Target, the RNA-binding protein KhpA from Chloroflexota (possibly one domain of it): MAETSDRNEEDTRDFSDEDGSPVDAMREMIEYIARALASNPDNVSVTDEGDGDHIFLRLSVDDEDKGKVIGRNGRVAQSMRSLLRVAAVKTDTRVSLEID

Starting design, a 125-residue nanobody: QVQLVETGGGLVQTGGSLRLSCKASGRVSSLRVVGWFRQAPGKERDFVAKISLRDGSTTYADSVKGRFTISRDNASNMVYLLMNNLKPEDTAVYYCAATQSIILKPPNPSLYQYWGQGTQVTVSS

In silico complex, binder last:
């Protein structure tokens, strides 16, 4: 019977941490997709905020690329949200996507 | 979630050197890029340099190449800007900025999520 409660102090002490957190993976997934769709991929930014219960991803793109990441009738954004929902279930997180 | 504090600004003669420091605290392991920007009176905020925290790659504005060096110390959560051969045109408030996103094209300050309060650098003739 193993008891582990080493949740916080070891995780986030310096710049070189590569723990591969689920939030980082989700952020990088959205970043990759948005860069593939954007005419100006260099101006794509994805950041996260929130607390341990709910993570909000914020995707920022140039104005000319907003339609590309939203898609007709919002279908591209819906697809990205569906992928995040699946990832969130696998990692016990709740994630929302905001597109600026 | 992340605080940035700049130190090292001051008054220096033309041709002199300064080293600026940016200390990051809070949720620093999520950061991917740190950059330096500067703003002279009456001017827009201009890009100076950036460094990728993962691989250490750097990018500089043309106006500072060969004179300024950005570096990092990941263990202490510090990023430095060594400024050599300073000119009066380098006079500005210098800001440290950081983001969780990998930034491929450095000039756009709107891509940076966190900002310090700034430190004044004044280069006298």
């Amino acid at each position: 019977m193993a008891e582990t409660s080493d949740r916080n102090e070891e995780d986030t002490r310096d710049f070189s941490d590569e723990d591969g957190s689920p939030v980082d993976a989700m952020r990088e997934m959205i970043e990759y997709i948005a860069r593939a769709l954007a005419s100006n991929p260099d101006n794509v930014s994805v950041t996260d905020e929130g607390d341990g219960d709910h993570i909000f991803l914020r995707l920022s793109v140039d104005d000319e690329d907003k339609g590309k990441v939203i898609g007709r009738n919002g279908r591209v954004a819906q697809s990205m949200r569906s992928l995040l929902r699946v990832a969130a279930v696998k990692t016990d997180t709740r994630v929302s996507l905001e597109i600026d | 979630q992340v605080q940035l504090v700049e130190t090292g600004g001051g008054l220096v003669q033309t041709g002199g050197s300064l080293r600026l420091s940016c200390k990051a605290s809070g949720r620093v392991s999520s950061l991917r890029v740190v950059g330096w920007f500067r703003q002279a009176p009456g001017k827009e905020r201009d890009f100076v340099a950036k460094i990728s925290l993962r691989d250490g790659s750097t990018t500089y504005a043309d106006s500072v190449k060969g004179r300024f060096t950005i570096s990092r110390d990941n263990a202490s959560n510090m990023v430095y800007l060594l400024m050599n051969n300073l000119k009066p045109e380098d006079t500005a408030v210098y800001y440290c900025a950081a983001t969780q996103s990998i930034i491929l094209k450095p000039p756009n300050p709107s891509l940076y999520q966190y900002w310090g309060q700034g430190t004044q650098v004044t280069v006298s003739s």

The site on the target combined helical residues (Glu10 to Arg13, Asp24, Arg27, Glu28, Glu31 and Arg35), a strand (Ser45 to Asp48) and loops (Asp14 to Asp17, Asp19, and Asp42 to Val44). It was largely acidic, with a few arginines and one aromatic residue, Phe15. Numbering runs sequentially along each chain and follows no antibody scheme.

All structures and binding effects were computed rather than measured, with a model's score for the interface deciding each comparison. Each round altered the best design so far, called the parent. The first parent was the starting design, which the model could not place on the target with confidence.

## Round 1

Leu53→Gln in the binder's CDR2 and Ile102→Pro in CDR3 together were inferior to the parent by the score. One substitution made a hydrophobic side chain polar, and the other restricted the backbone and removed an amide hydrogen. Neither design had a reliable pose, so the loss could not be traced to a contact.

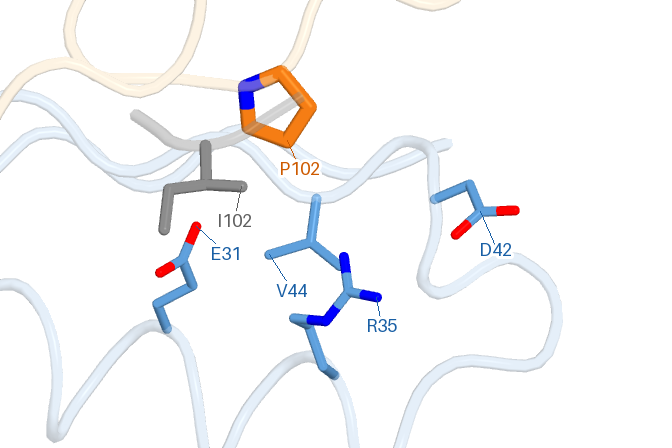
Ile102→Pro near target Glu31, Arg35, Asp42 and Val44, with the old side chain in gray, the new one in orange and the target's residues in blue. The close-ups each come from a single predicted structure, whose polar contacts are dashed; the text goes by what most predictions agree on, which may be fewer bonds.

## Round 2

Val34→Met, in CDR1, left the score about where it had been. Methionine is longer and more flexible than valine, but the binder's placement remained uncertain with it, and the parent was retained.

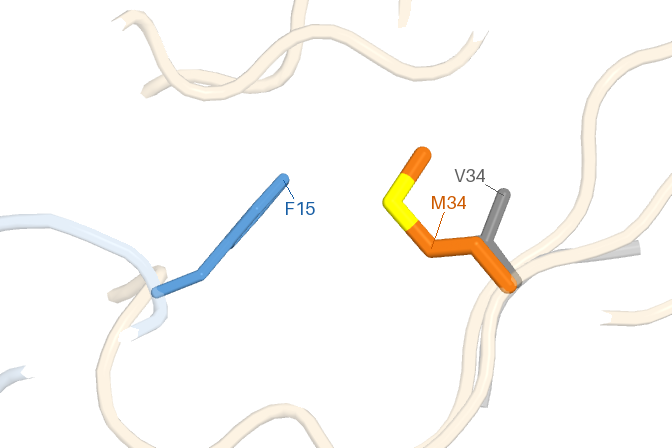
Val34→Met, shown with target Phe15.

## Round 3

The CDR1 pair Gly26→Tyr and Arg32→Leu gave an inferior score. It put a large ring where there had been no side chain and removed a positive charge. Losing that charge might have been costly against an acidic target, though there was no dependable pose to support the idea.

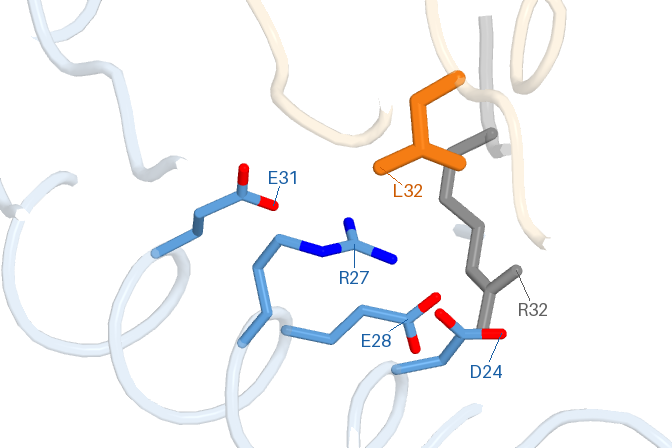
Arg32→Leu, with target Asp24, Arg27, Glu28 and Glu31.

## Round 4

With Arg32→His in CDR1 and Gln100→His in CDR3, the design was inferior by the score. Histidine is shorter than arginine and mostly uncharged at neutral pH. Both variants lacking binder Arg32 had now lost ground, which hinted that it was useful, but each carried a second substitution and neither docked convincingly.

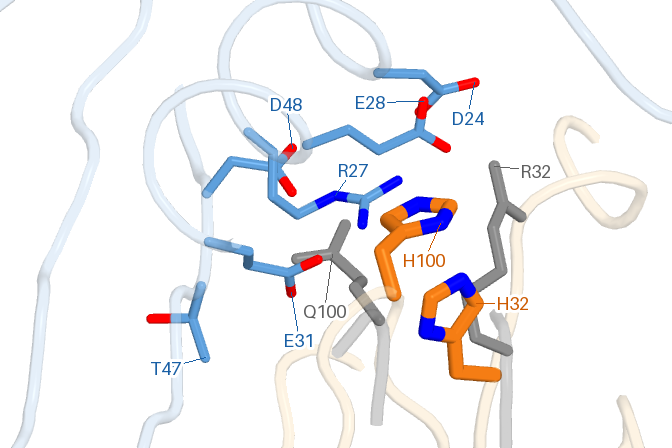
Gln100→His and Arg32→His, with target Asp24, Arg27, Glu28, Glu31, Thr47 and Asp48.

## Round 5

Leu104→Gly and Asn108→Ile, both in CDR3, scored about level with the parent and were not kept. The loop gave up a hydrophobic side chain at one position and gained one at another. With the pose still unsettled, two negligible effects could not be told apart from two that cancelled.

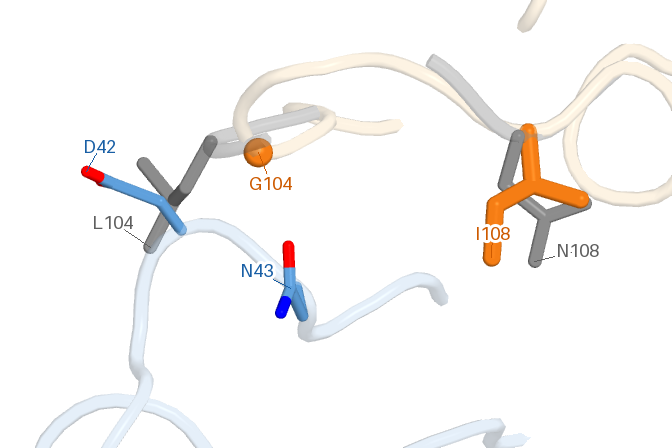
Leu104→Gly and Asn108→Ile near target Asp42 and Asn43, with the old binder laid onto the new pose.

## Round 6

Combining Val28→Ile with Ser29→Asp in CDR1 proved inferior by the score. The first added only a methylene group, while the second added a negative charge. Repulsion from the acidic target was a possible cause, but no trustworthy contacts were available to confirm it.

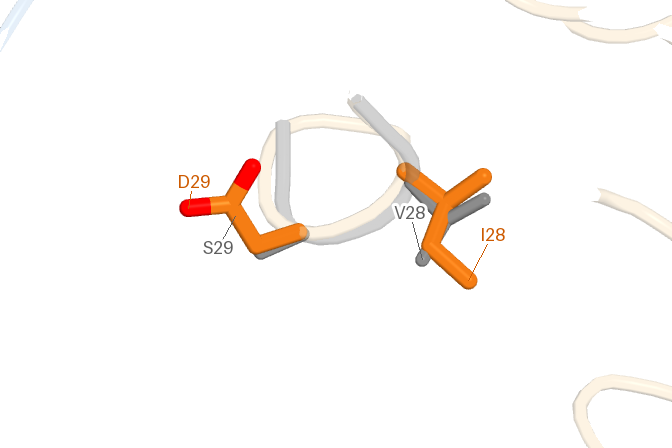
Ser29→Asp and Val28→Ile, with the old binder laid onto the new pose and no target residue near enough to draw.

## Round 7

Arg27→Thr in the binder's CDR1, together with Ser101→Gly in CDR3, was inferior to the parent. The design had given up a positive charge and a hydroxyl group. The model again found no firm placement, and the two effects could not be separated.

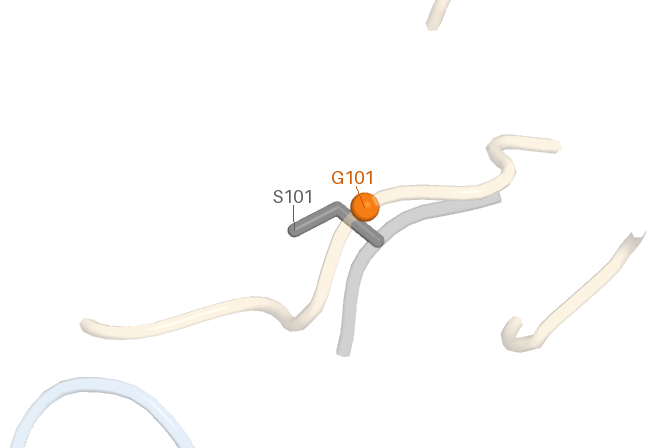
Ser101→Gly, with the old binder superposed on the new pose and no target residue within drawing range.

## Round 8

Gly26→Ser and Arg27→Gly, adjacent in CDR1, also produced an inferior score. In effect, the loop's glycine moved along by one position and its arginine disappeared. Altered flexibility or lost charge could have been responsible, and the uncertain pose did not decide between them.

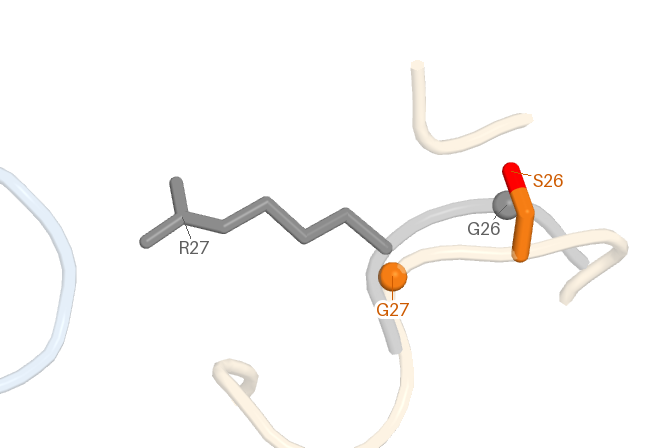
Arg27→Gly and Gly26→Ser, with the old binder overlaid on the new pose and no target residue close enough to appear.

## Round 9

On its own, Arg27→Trp in CDR1 was inferior by the score. The pose remained doubtful, but this time the loss belonged to one position. Variants with threonine, glycine and tryptophan in place of binder Arg27 had all fallen short, suggesting that its charge mattered more than its bulk.

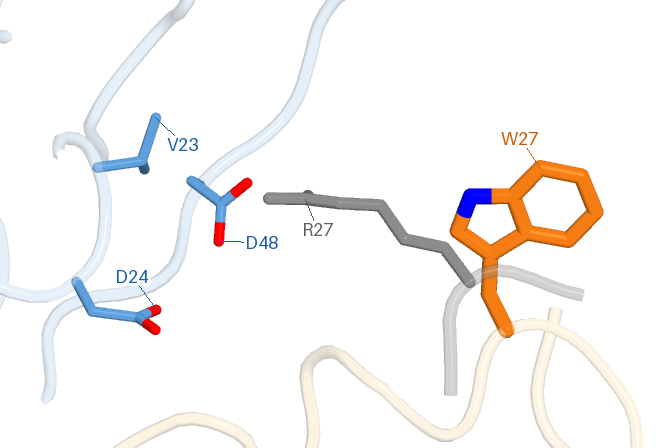
Binder Arg27→Trp, with target Val23, Asp24 and Asp48.

## Round 10

Gly26→Ile and Ser29→Tyr in CDR1 yielded a design inferior to the parent. Both enlarged small residues, and no reliable binding mode emerged. All three variants that replaced binder Gly26 had scored lower, although always with a partner substitution, so a need for glycine there remained tentative.

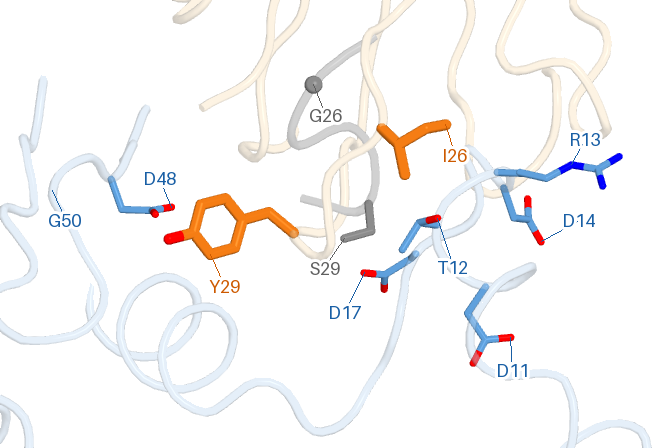
Ser29→Tyr and Gly26→Ile, with target Asp11 to Asp14, Asp17, Asp48 and Gly50.

## Round 11

Leu104→Arg in CDR3 made no appreciable difference to the score. The binder still lacked a well-defined position, so adding a positive charge here was evidently not enough to engage this acidic target. The starting design remained the parent.

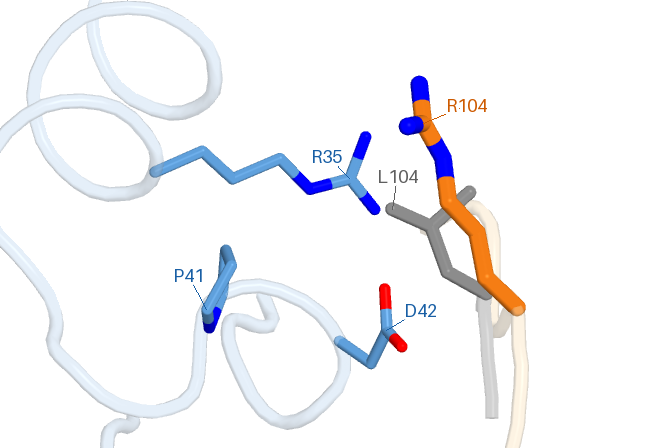
Leu104→Arg, with target Arg35, Pro41 and Asp42.

## Round 12

Lys105→Asn in CDR3 was superior by the score and became the new parent. The model now placed the binder confidently, with Asn105 resting against target Asp42 and hydrogen bonding to target Asn43.

Lysine might have seemed the natural partner for an aspartate, so charge alone did not explain the gain. A short amide, able both to donate and to accept hydrogen bonds, probably fitted this target loop better than a long, mobile side chain. The old lysine's contacts could not be compared, because the earlier pose was unreliable.

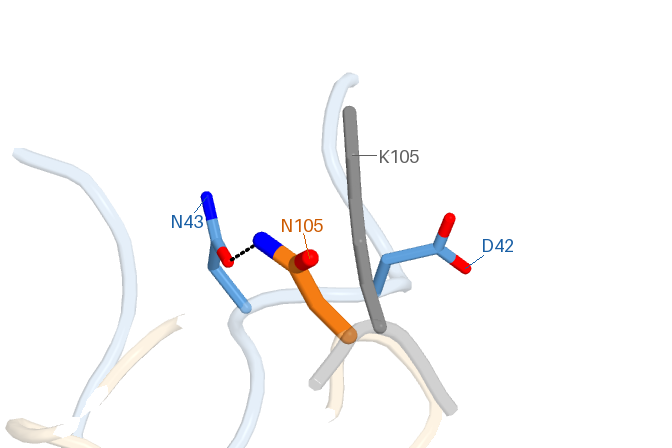
Lys105→Asn, with target Asp42 and Asn43.

## Round 13

Arg27→Gly in the binder's CDR1 and Asn108→Leu in CDR3 were far inferior by the score, and the confident pose was lost. In the parent, binder Arg27 had formed a salt bridge with target Asp48, despite lying near the like charge of target Arg27. Binder Asn108 had hydrogen bonded to target Asn43.

Neither new side chain could make those interactions, so the pair plausibly removed two anchors at once. Their shares of the loss were unknown. Round 9 supported a role for the arginine, whereas Asn108 had been replaced without a net penalty in round 5, though in a paired substitution on a parent with no settled pose.

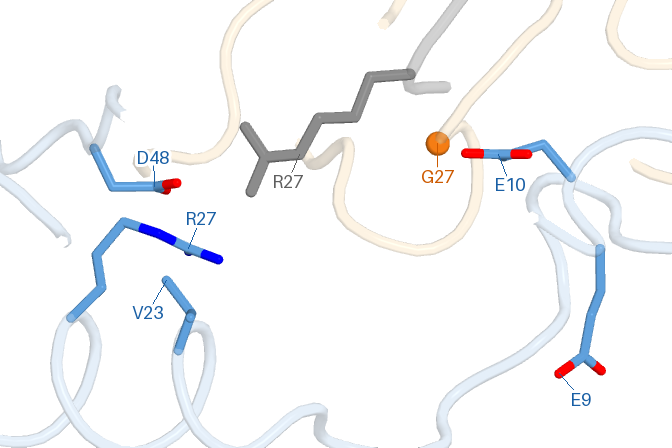
Binder Arg27→Gly, with target Glu9, Glu10, Val23, Arg27 and Asp48.

## Round 14

Ile102→Gly and Leu104→Tyr in CDR3 were far superior by the score, and both were carried forward. Binder Leu104 had lain against target Arg35 and Asp42. Tyrosine kept those contacts and also reached target Glu31, packing against it and forming a hydrogen bond. The backbone of binder Ile102 had hydrogen bonded to both Glu31 and Arg35, while glycine kept only the bond to Glu31.

Nearby contacts shifted too. Binder Arg32 moved its salt bridge from target Asp24 to Glu31 and no longer sat close to target Arg27, while binder Ser101 lost its hydrogen bond to Glu31.

Tyrosine likely suited this patch because its ring offered a broad surface to the charged side chains and its hydroxyl could bond to a carboxylate. Glycine may have let the loop settle around Glu31. Neither substitution was tried alone, so the gain belonged to the pair.

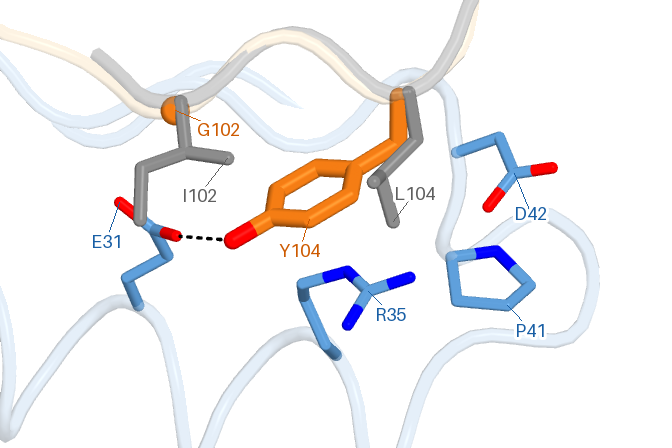
Leu104→Tyr and Ile102→Gly, with target Glu31, Arg35, Pro41 and Asp42.

## Round 15

The score was essentially unchanged by Tyr104→Trp in CDR3, and tyrosine was retained. Tryptophan covered the same target residues, Glu31, Arg35 and Asp42, but made no hydrogen bond to Glu31. Binder Ser101 regained its own bond to that glutamate. Either the aromatic packing mattered more than the hydroxyl, or the serine compensated for the missing bond.

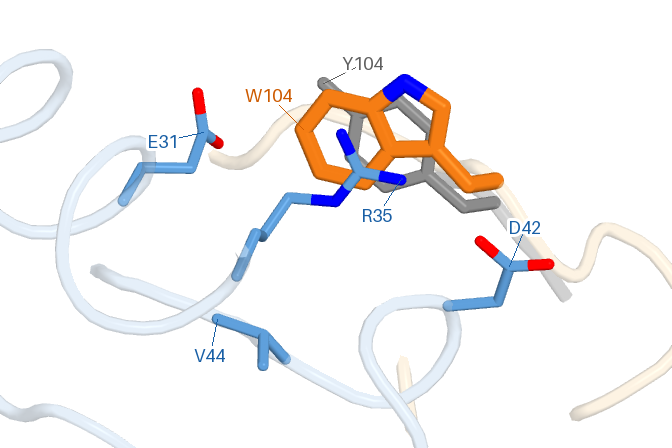
Tyr104→Trp, with target Glu31, Arg35, Asp42 and Val44.

## Round 16

Val34→Met in CDR1, with Ile103→Val in CDR3, was superior to the parent by the score, and both were kept. Binder Val34 had made no lasting contact with the target, whereas the longer methionine reached target Phe15. Position 103 had no consistent contact as either isoleucine or valine. Elsewhere, binder Ser101 gained a hydrogen bond to target Glu31 and packing against Val46, while binder Asn74 lost a bond between its backbone and that of Phe15.

Methionine against an aromatic ring was an attractive explanation, but the same substitution had been neutral in round 2. It may have helped only once CDR3 held the binder in place. Alternatively, Val103 may have contributed by adjusting the loop around Ser101.

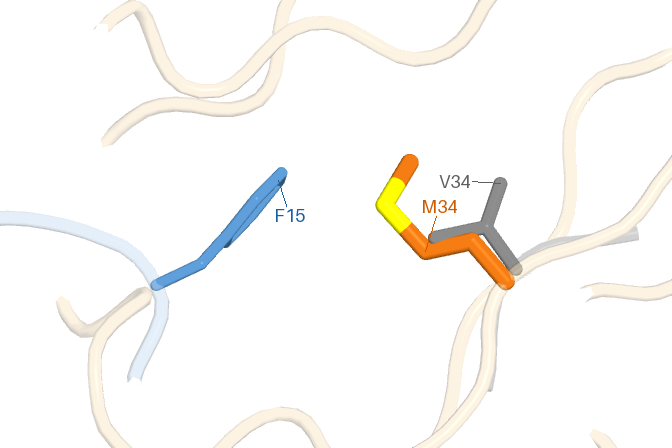
Val34→Met, with target Phe15.

## The final design

The design from round 16 was the best overall and far superior to the start by the score, with a confidently predicted interface. It carried Val34→Met, Ile102→Gly, Ile103→Val, Leu104→Tyr and Lys105→Asn.

Final sequence: QVQLVETGGGLVQTGGSLRLSCKASGRVSSLRVMGWFRQAPGKERDFVAKISLRDGSTTYADSVKGRFTISRDNASNMVYLLMNNLKPEDTAVYYCAATQSGVYNPPNPSLYQYWGQGTQVTVSS

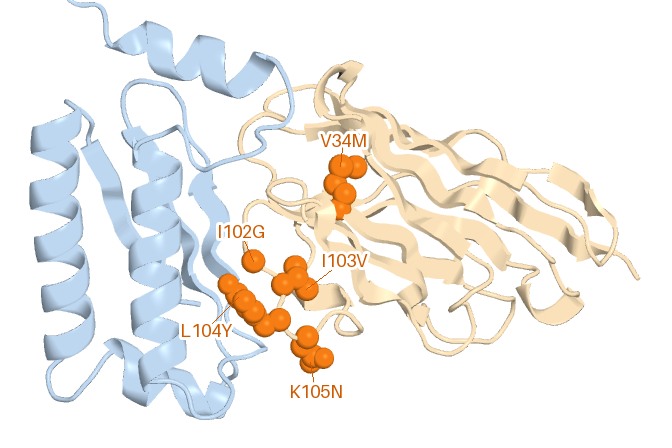
The whole final complex, with the target in pale blue, the binder in pale orange and the side chains that differ from the start as orange spheres.

## What the target wants

The predictions favored a CDR3 running along the target's helix, loop and strand. Target Glu31 was a hub, bonded by binder Arg32, Ser101, Tyr104 and the backbone of Gly102. Position 104 accepted either tyrosine or tryptophan against target Glu31, Arg35 and Asp42, with tyrosine having arrived alongside glycine at 102. Neutral amides suited the neighboring surface: binder Asn105 and Asn108 bonded to target Asn43, and binder Gln100 to target Asp48.

Target Phe15 formed the modelled hydrophobic center, surrounded by binder Ala24, Val28, Met34, Leu53, Asn74 and Asn77. Binder arginines met the surrounding acids, with Arg27 paired to Asp48, Arg54 to Asp19 and Glu28, and Arg72 to Asp17. The last two arginines were never varied, so their importance rested on the model's pose alone.

The predictions argued against replacing binder Arg27 or returning to lysine at 105. More tentatively, since the evidence came from paired substitutions, they disfavored losing Arg32 or Gly26, placing an acid at 29, or combining leucine at 108 with the loss of Arg27. Positive charge appeared useful where it met a particular carboxylate, while the CDR3 positions facing the target's Asp42 loop favored a short amide and an aromatic ring.